# Reading nanobody mutations against a subtilisin inhibitor domain

An arginine reaches out from a face of β-strands, surrounded by threonines, charged side chains and small hydrophobic patches. This site belongs to our target, a subtilisin inhibitor domain-containing protein from Pseudonocardiaceae, and the binder is a 121-residue nanobody. All structures and outcomes here are computed predictions, not measurements.

Target sequence: MALTRLLTGTLVAGCAVLGLTAAPAAAQSGTLVLPSTLTLTASTGTGAKAVELTCDPVGGNHPNAQTACMELAEASGDPAAMPVRETHRFCPMIYAPIEVRAVGLWRGKPVLFRDTYANSCVRDNKSGSLFKF

Starting nanobody: EVQLVESGGGVVQPGGSLRLSCAASGFAVSNAVPYWYRQAAGIERELIASIFRSGITFYVDSVKGRFTISRDNSENTMYLQMNSLRAEDTGLYYCAADEFIGGTTGVNEYWGQGTLVTVSS

Here is the predicted structure of the unmutated complex.
Amino acid sequence: MALTRLLTGTLVAGCAVLGLTAAPAAAQSGTLVLPSTLTLTASTGTGAKAVELTCDPVGGNHPNAQTACMELAEASGDPAAMPVRETHRFCPMIYAPIEVRAVGLWRGKPVLFRDTYANSCVRDNKSGSLFKF
Amino acid sequence: EVQLVESGGGVVQPGGSLRLSCAASGFAVSNAVPYWYRQAAGIERELIASIFRSGITFYVDSVKGRFTISRDNSENTMYLQMNSLRAEDTGLYYCAADEFIGGTTGVNEYWGQGTLVTVSS
């Protein structure tokens, strides 16, 4: 996969001699990362919330979209592989469940993820900012 | 009153095609993320397809390349074109939608009643 933009420079030789000016080598952008688009849902006993998250470029209405994209990239786009970063925070044994869902595309690959966290502390420990909206 | 009403289910031979429709009333499909789910007997309802407000589509691997989700915002209707149907595609097909509540991350979640698709020889 690559979307490559060619930058062409034209150099006209002012030399009346037989010399030719070489055009500068076209500057090539590196390999483009396919964009990602996810709908993230969190449901509690008091209602449901959802955001659309895009990555590469970062966007959507996630309140921490840049952090969420970075954390998801560390897990190679797989919410089940989170947390990539360790945490040592103790969580209370309070049952206030949060049911979450991530649906969409990570760099062109399908994502379907569901889980239920025992409480928001467990959610934060396991998935960081991803479902924190 | 909000409603999602599915239609287009039926009996079809393996390799056949069906087109499911889901007519929405009481909210704008353009302000929502629609989904198609299916439920085979004795199995949990599974998400199979979605179309984002941007127009980007999502499919699970088992239907990718055979099913196409679409929507018509002017008709307030979403569709599922199902081609190359297999016996494993038999089940009750539901449309659903998450409608965004303006100015918040809140959503209203809506479900249809389902339409039956039977693939048998």

Numbering runs sequentially along each chain, without an antibody scheme, making that arginine target R101. Each design is built on the current lead, initially the starting nanobody.

## T105D

Binder T105, in CDR3, forms a backbone-to-backbone hydrogen bond with target A50 and rests against target V51. How does T105D fare against the current lead?

It is predicted to fare far worse, and no reliable pose emerges. A charged aspartate probably suits the nonpolar valine poorly, so threonine stays.

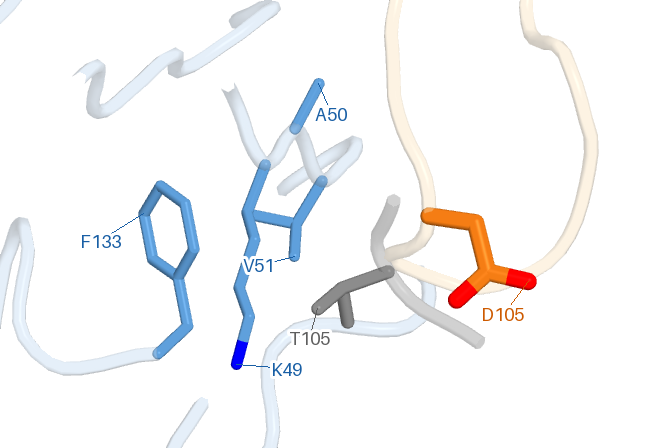
T105D near target K49, A50, V51 and F133, with the old side chain gray, the new one orange and target residues blue. Dashes in these pictures mark polar contacts in a single prediction; the discussion ignores those that don't recur across predictions.

## Y35Q

Binder Y35, in CDR1, only grazes target T39 and R101. Tighter or looser binding after Y35Q?

Much looser, the prediction says, with no dependable placement of the nanobody. Such light contacts do not explain the loss, though the ring may help shape the binding face.

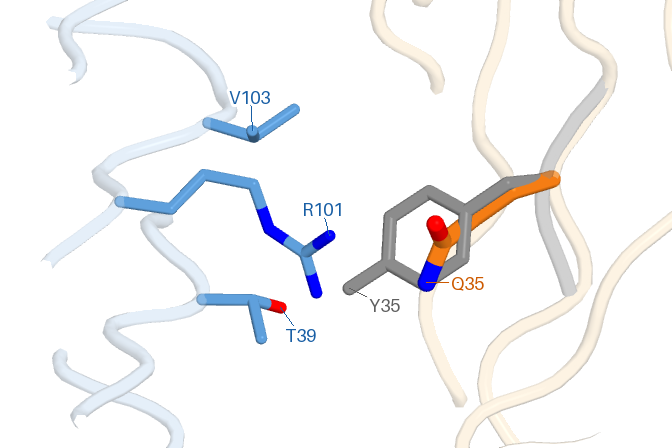
Y35Q laid onto the earlier design's pose, with target T39, R101 and V103.

## G106D

Binder G106, in CDR3, brushes target A48 and K49. If you were ordering G106D, would you expect better or worse binding?

Better: predicted binding improves greatly, and this design becomes the current lead. D106 forms a salt bridge with target K49, although binder F100 loses contact with target E52. Complementary charge likely helps, and replacing glycine may also steady the loop.

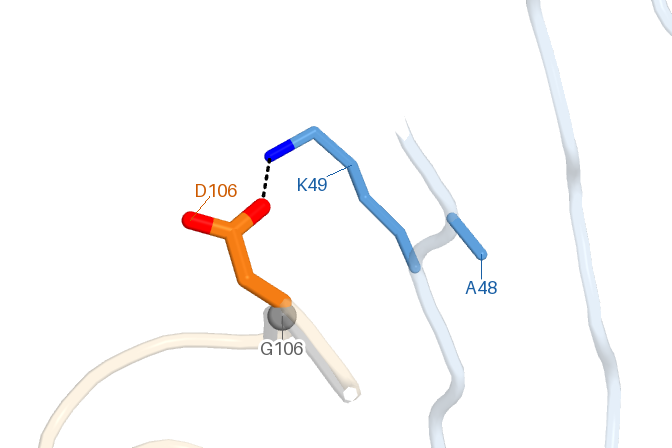
G106D with target A48 and K49.

## D98N

Binder D98, in CDR3, makes a salt bridge with target R101. Does D98N damage the interface?

No, predicted binding benefits, and the mutation carries forward. The neutral N98 gives up the bridge and just skims target T41, which hardly explains a gain. Perhaps this charge costs more to strip of water than the pairing repays.

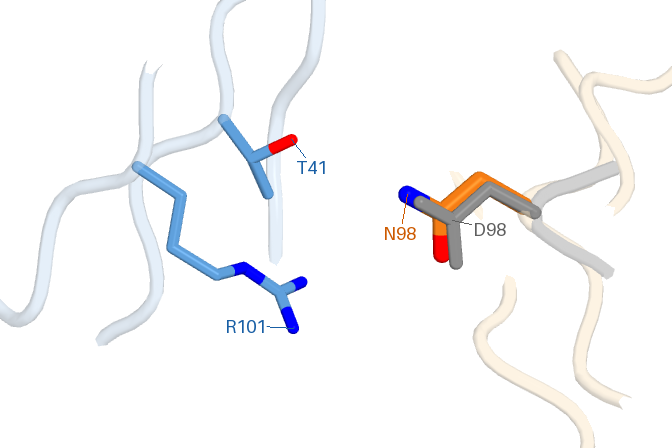
D98N with target T41 and R101.

## T105W

Return to binder T105, with its backbone bond to target A50 and its contact with target V51. Where would you sort T105W: stronger binder, weaker binder or no change?

A far weaker predicted binder, without a trustworthy pose. Tryptophan may be too bulky where the backbones meet. Together with T105D, this suggests a position for something small and uncharged.

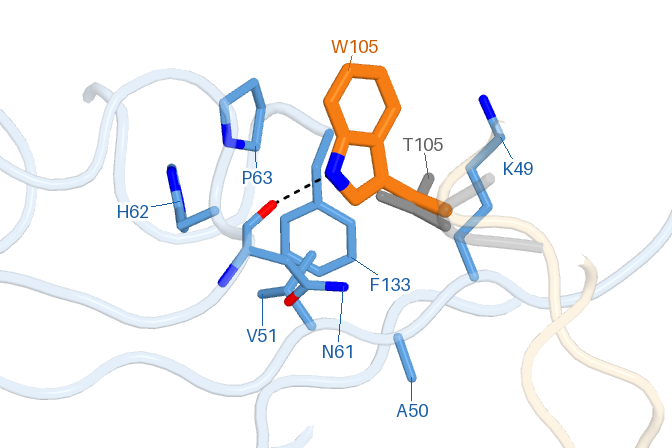
T105W with target K49, A50, V51, N61, H62, P63 and F133.

## F58A

Binder F58, in CDR2, lies across target V103, G104, P110 and L112. How does F58A compare with the current lead?

It fares worse in the prediction. Of those four residues, alanine reaches only L112, and binder L47 and F52 also lose contacts. Binder Y35 and Y37 gain some, but apparently too little to replace a ring covering this hydrophobic patch.

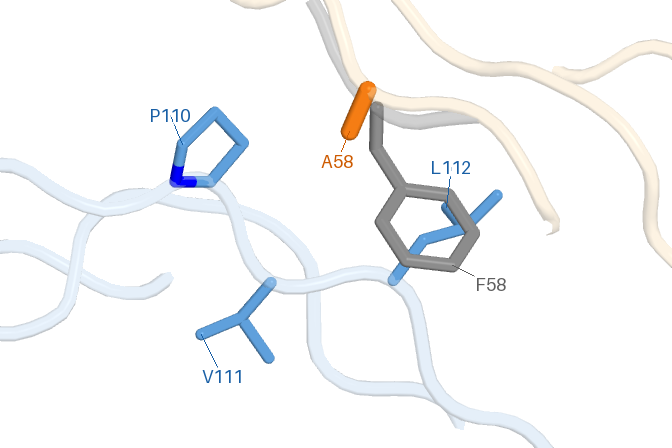
F58A with target P110, V111 and L112, the old binder laid onto the new pose.

## P34L

Binder P34, in CDR1, has no lasting contact with the target. Is binding tighter or looser after P34L?

Tighter, as modelled, so P34L joins the current lead. Leucine makes no persistent contact either, though binder F58 now reaches target V111. The benefit is probably indirect, perhaps through loop shape or packing within the nanobody.

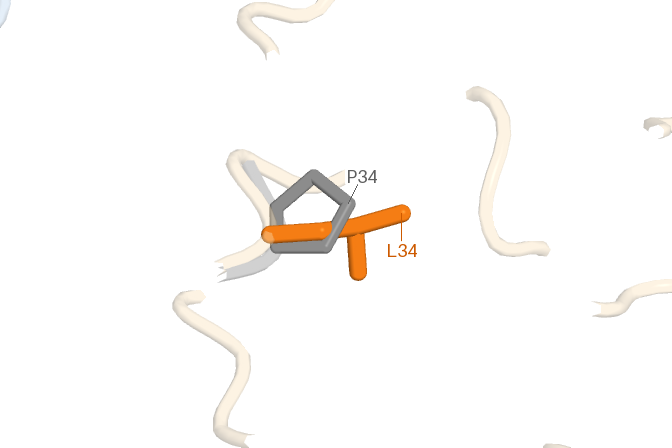
P34L, with no target residue close enough to be drawn.

## T57I

Binder T57, in CDR2, only just reaches target L105. Would ordering T57I buy you better or worse binding?

Neither; predicted binding is about the same, and threonine stays. Isoleucine finds no regular partner, and binder F58 slips off target V111. Neither contact seems to matter much.

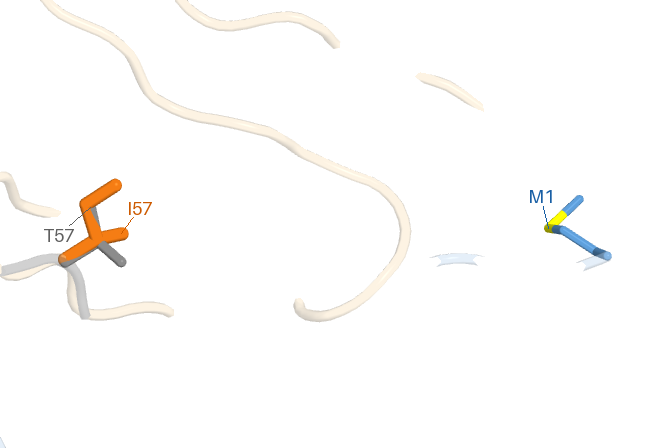
T57I with target M1.

## V107I

Binder V107, in CDR3, shares a backbone hydrogen bond with target A48 and nestles against target A48, K49 and A50. Does V107I harm the interface?

No, binding is predicted to hold, and the current lead is unchanged. Isoleucine keeps these contacts, probably because it too is nonpolar and β-branched. Elsewhere, binder V33 meets target E52 while binder F58 leaves target V111.

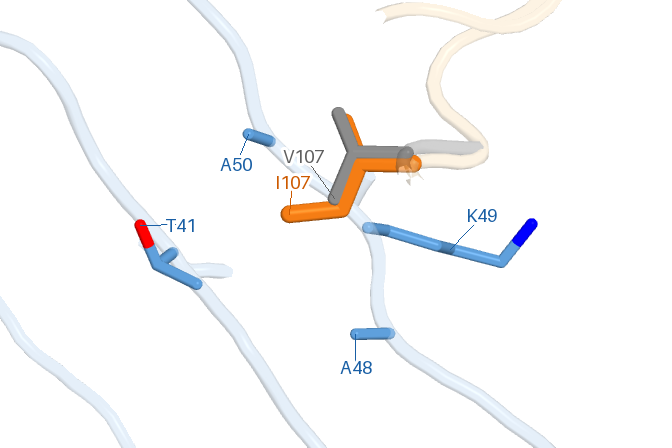
V107I with target T41, A48, K49 and A50.

## F52T

Binder F52, in CDR2, spreads over target T37, L38, T39, V103 and G104. Which bin does F52T belong in: stronger, weaker or no change?

Stronger, by prediction, and it becomes the current lead. Threonine merely brushes target V103, and the pose shifts. Binder Y35 settles against target R101, while binder Y37 hydrogen-bonds to target E99 and leans on target R114. Binder V33, L47 and R53 give up contacts.

The smaller residue may let the nanobody seat better. However, F58A gains the same tyrosine contacts and fares worse, so they alone guarantee nothing.

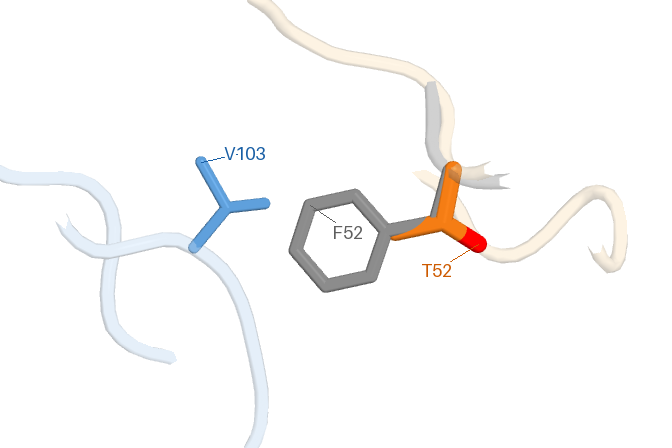
F52T with target V103, the old binder laid onto the new pose.

## E109P

Binder E109, in CDR3, hydrogen-bonds to target S43 and forms a salt bridge with target R101. How does E109P fare beside the current lead?

Far worse in the prediction, with no convincing pose. Proline removes the carboxylate and restricts the backbone, and either change could be responsible.

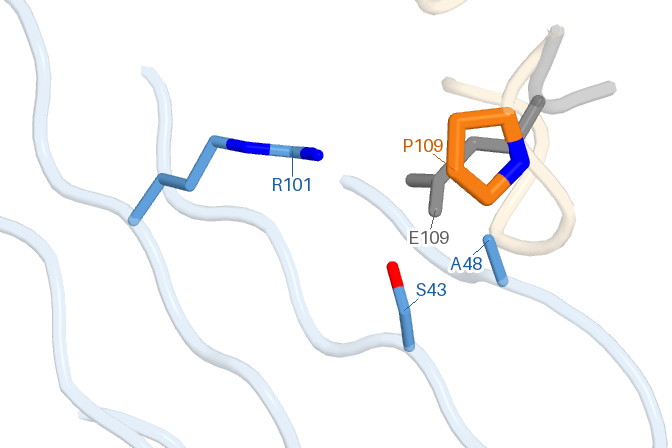
E109P laid onto the earlier design's pose, with target S43, A48 and R101.

## V107D

Binder V107 still lies along target A48, K49 and A50, its backbone bonded to the first of these. Tighter or looser with V107D?

Predicted binding is far looser, and the nanobody cannot be placed reliably. Since isoleucine is tolerated, this position probably needs nonpolar packing that aspartate cannot supply, even with a lysine nearby.

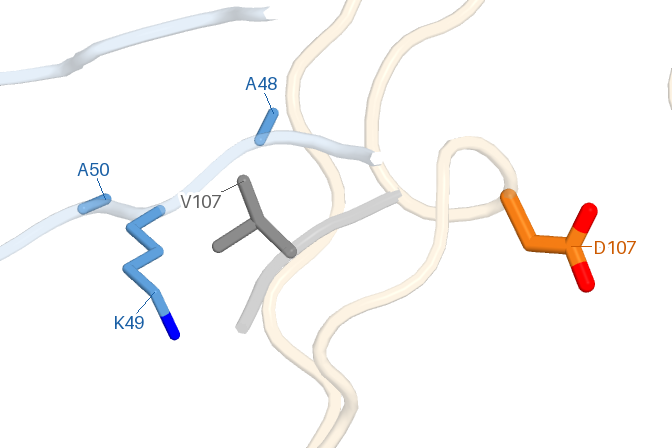
V107D laid onto the earlier design's pose, with target A48, K49 and A50.

## E109Q

Binder E109 engages target S43 and R101, and glutamine offers a similar shape without the charge. Before ordering E109Q, should you expect better or worse binding?

Worse; predicted binding drops. Q109 loses both interactions and rests on target A48. The pose shifts, restoring some packing by binder V33 and L47 but undoing the tyrosine contacts gained with F52T. Alongside E109P, this suggests that the charge itself matters.

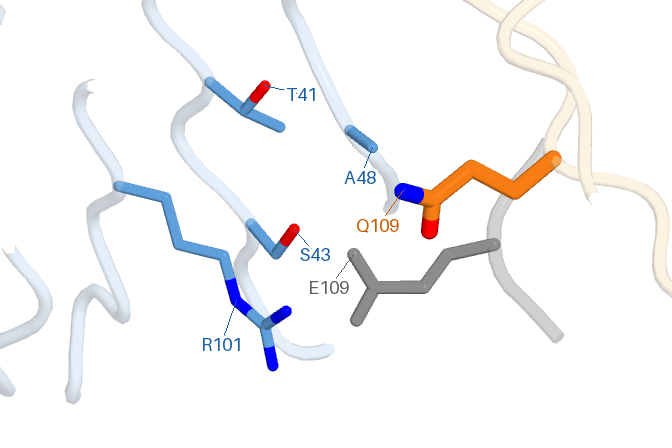
E109Q with target T41, S43, A48 and R101.

## D106E

Binder D106 holds a salt bridge with target K49. Does lengthening the side chain through D106E damage the interface?

No, computed binding holds about level, and aspartate stays. Glutamate only grazes target A48 and K49, so the bridge itself appears dispensable. A nearby negative charge, or simply the absence of glycine, may suffice.

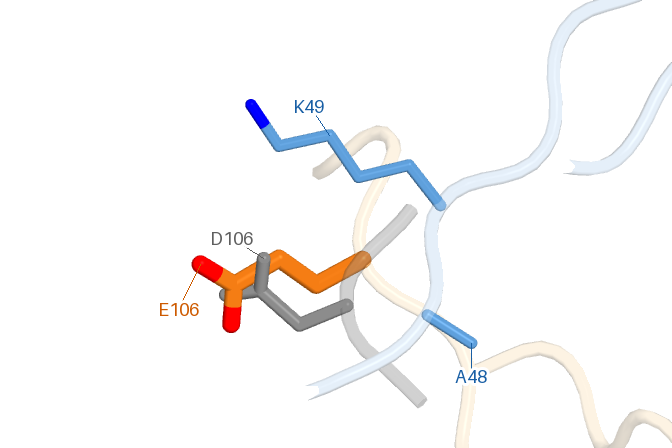
D106E with target A48 and K49.

## Y59F

Binder Y59, in CDR2, makes glancing contact with target L112. Would you file Y59F under stronger, weaker or no change?

No real change is predicted, so tyrosine remains. Phenylalanine touches the same leucine just as lightly, suggesting that the hydroxyl contributes little.

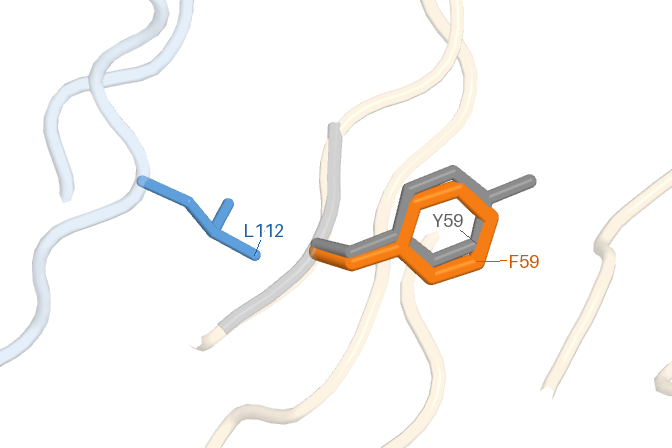
Y59F with target L112.

## P34L+F52T+D98N+G106D

The best design overall carries these four mutations. It is predicted to bind far better than the starting nanobody, with a confidently modelled interface.

Final nanobody: EVQLVESGGGVVQPGGSLRLSCAASGFAVSNAVLYWYRQAAGIERELIASITRSGITFYVDSVKGRFTISRDNSENTMYLQMNSLRAEDTGLYYCAANEFIGGTTDVNEYWGQGTLVTVSS

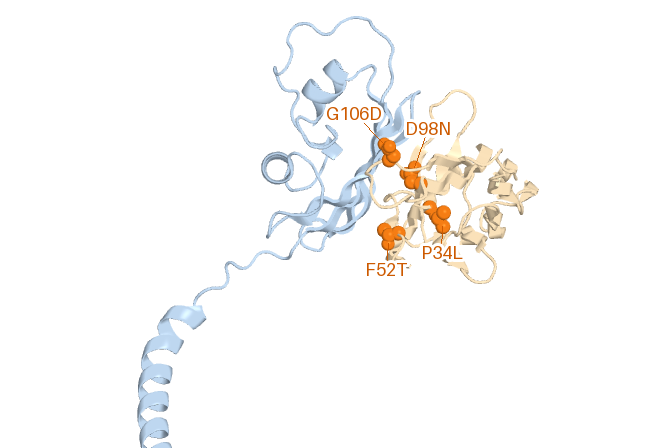
The whole final complex, with the target pale blue, the binder pale orange and side chains that differ from the start as orange spheres.

What does this target want from a binder? The predictions favor a CDR3 whose backbone pairs with the target strand at A48 and A50. That calls for a small, uncharged threonine at binder position 105, either acidic residue at 106 near target K49, and valine or isoleucine at 107.

Around target R101, they favor binder Y35 and Y37, a charged E109 and a neutral N98, which hydrogen-bonds to the arginine in the final model. Binder F58 supplies a ring over target V103, G104, L105, P110 and L112. Salt bridges from binder E44 to target R114 and binder R53 to target E52 are also present, though these binder positions, like Y37, are untested.

Elsewhere on the binder, the predictions prefer leucine to proline at 34 and threonine to phenylalanine at 52. They argue against aspartate at 105 or 107, great bulk at 105, losing the charge at 109, and removing the rings at 35 or 58.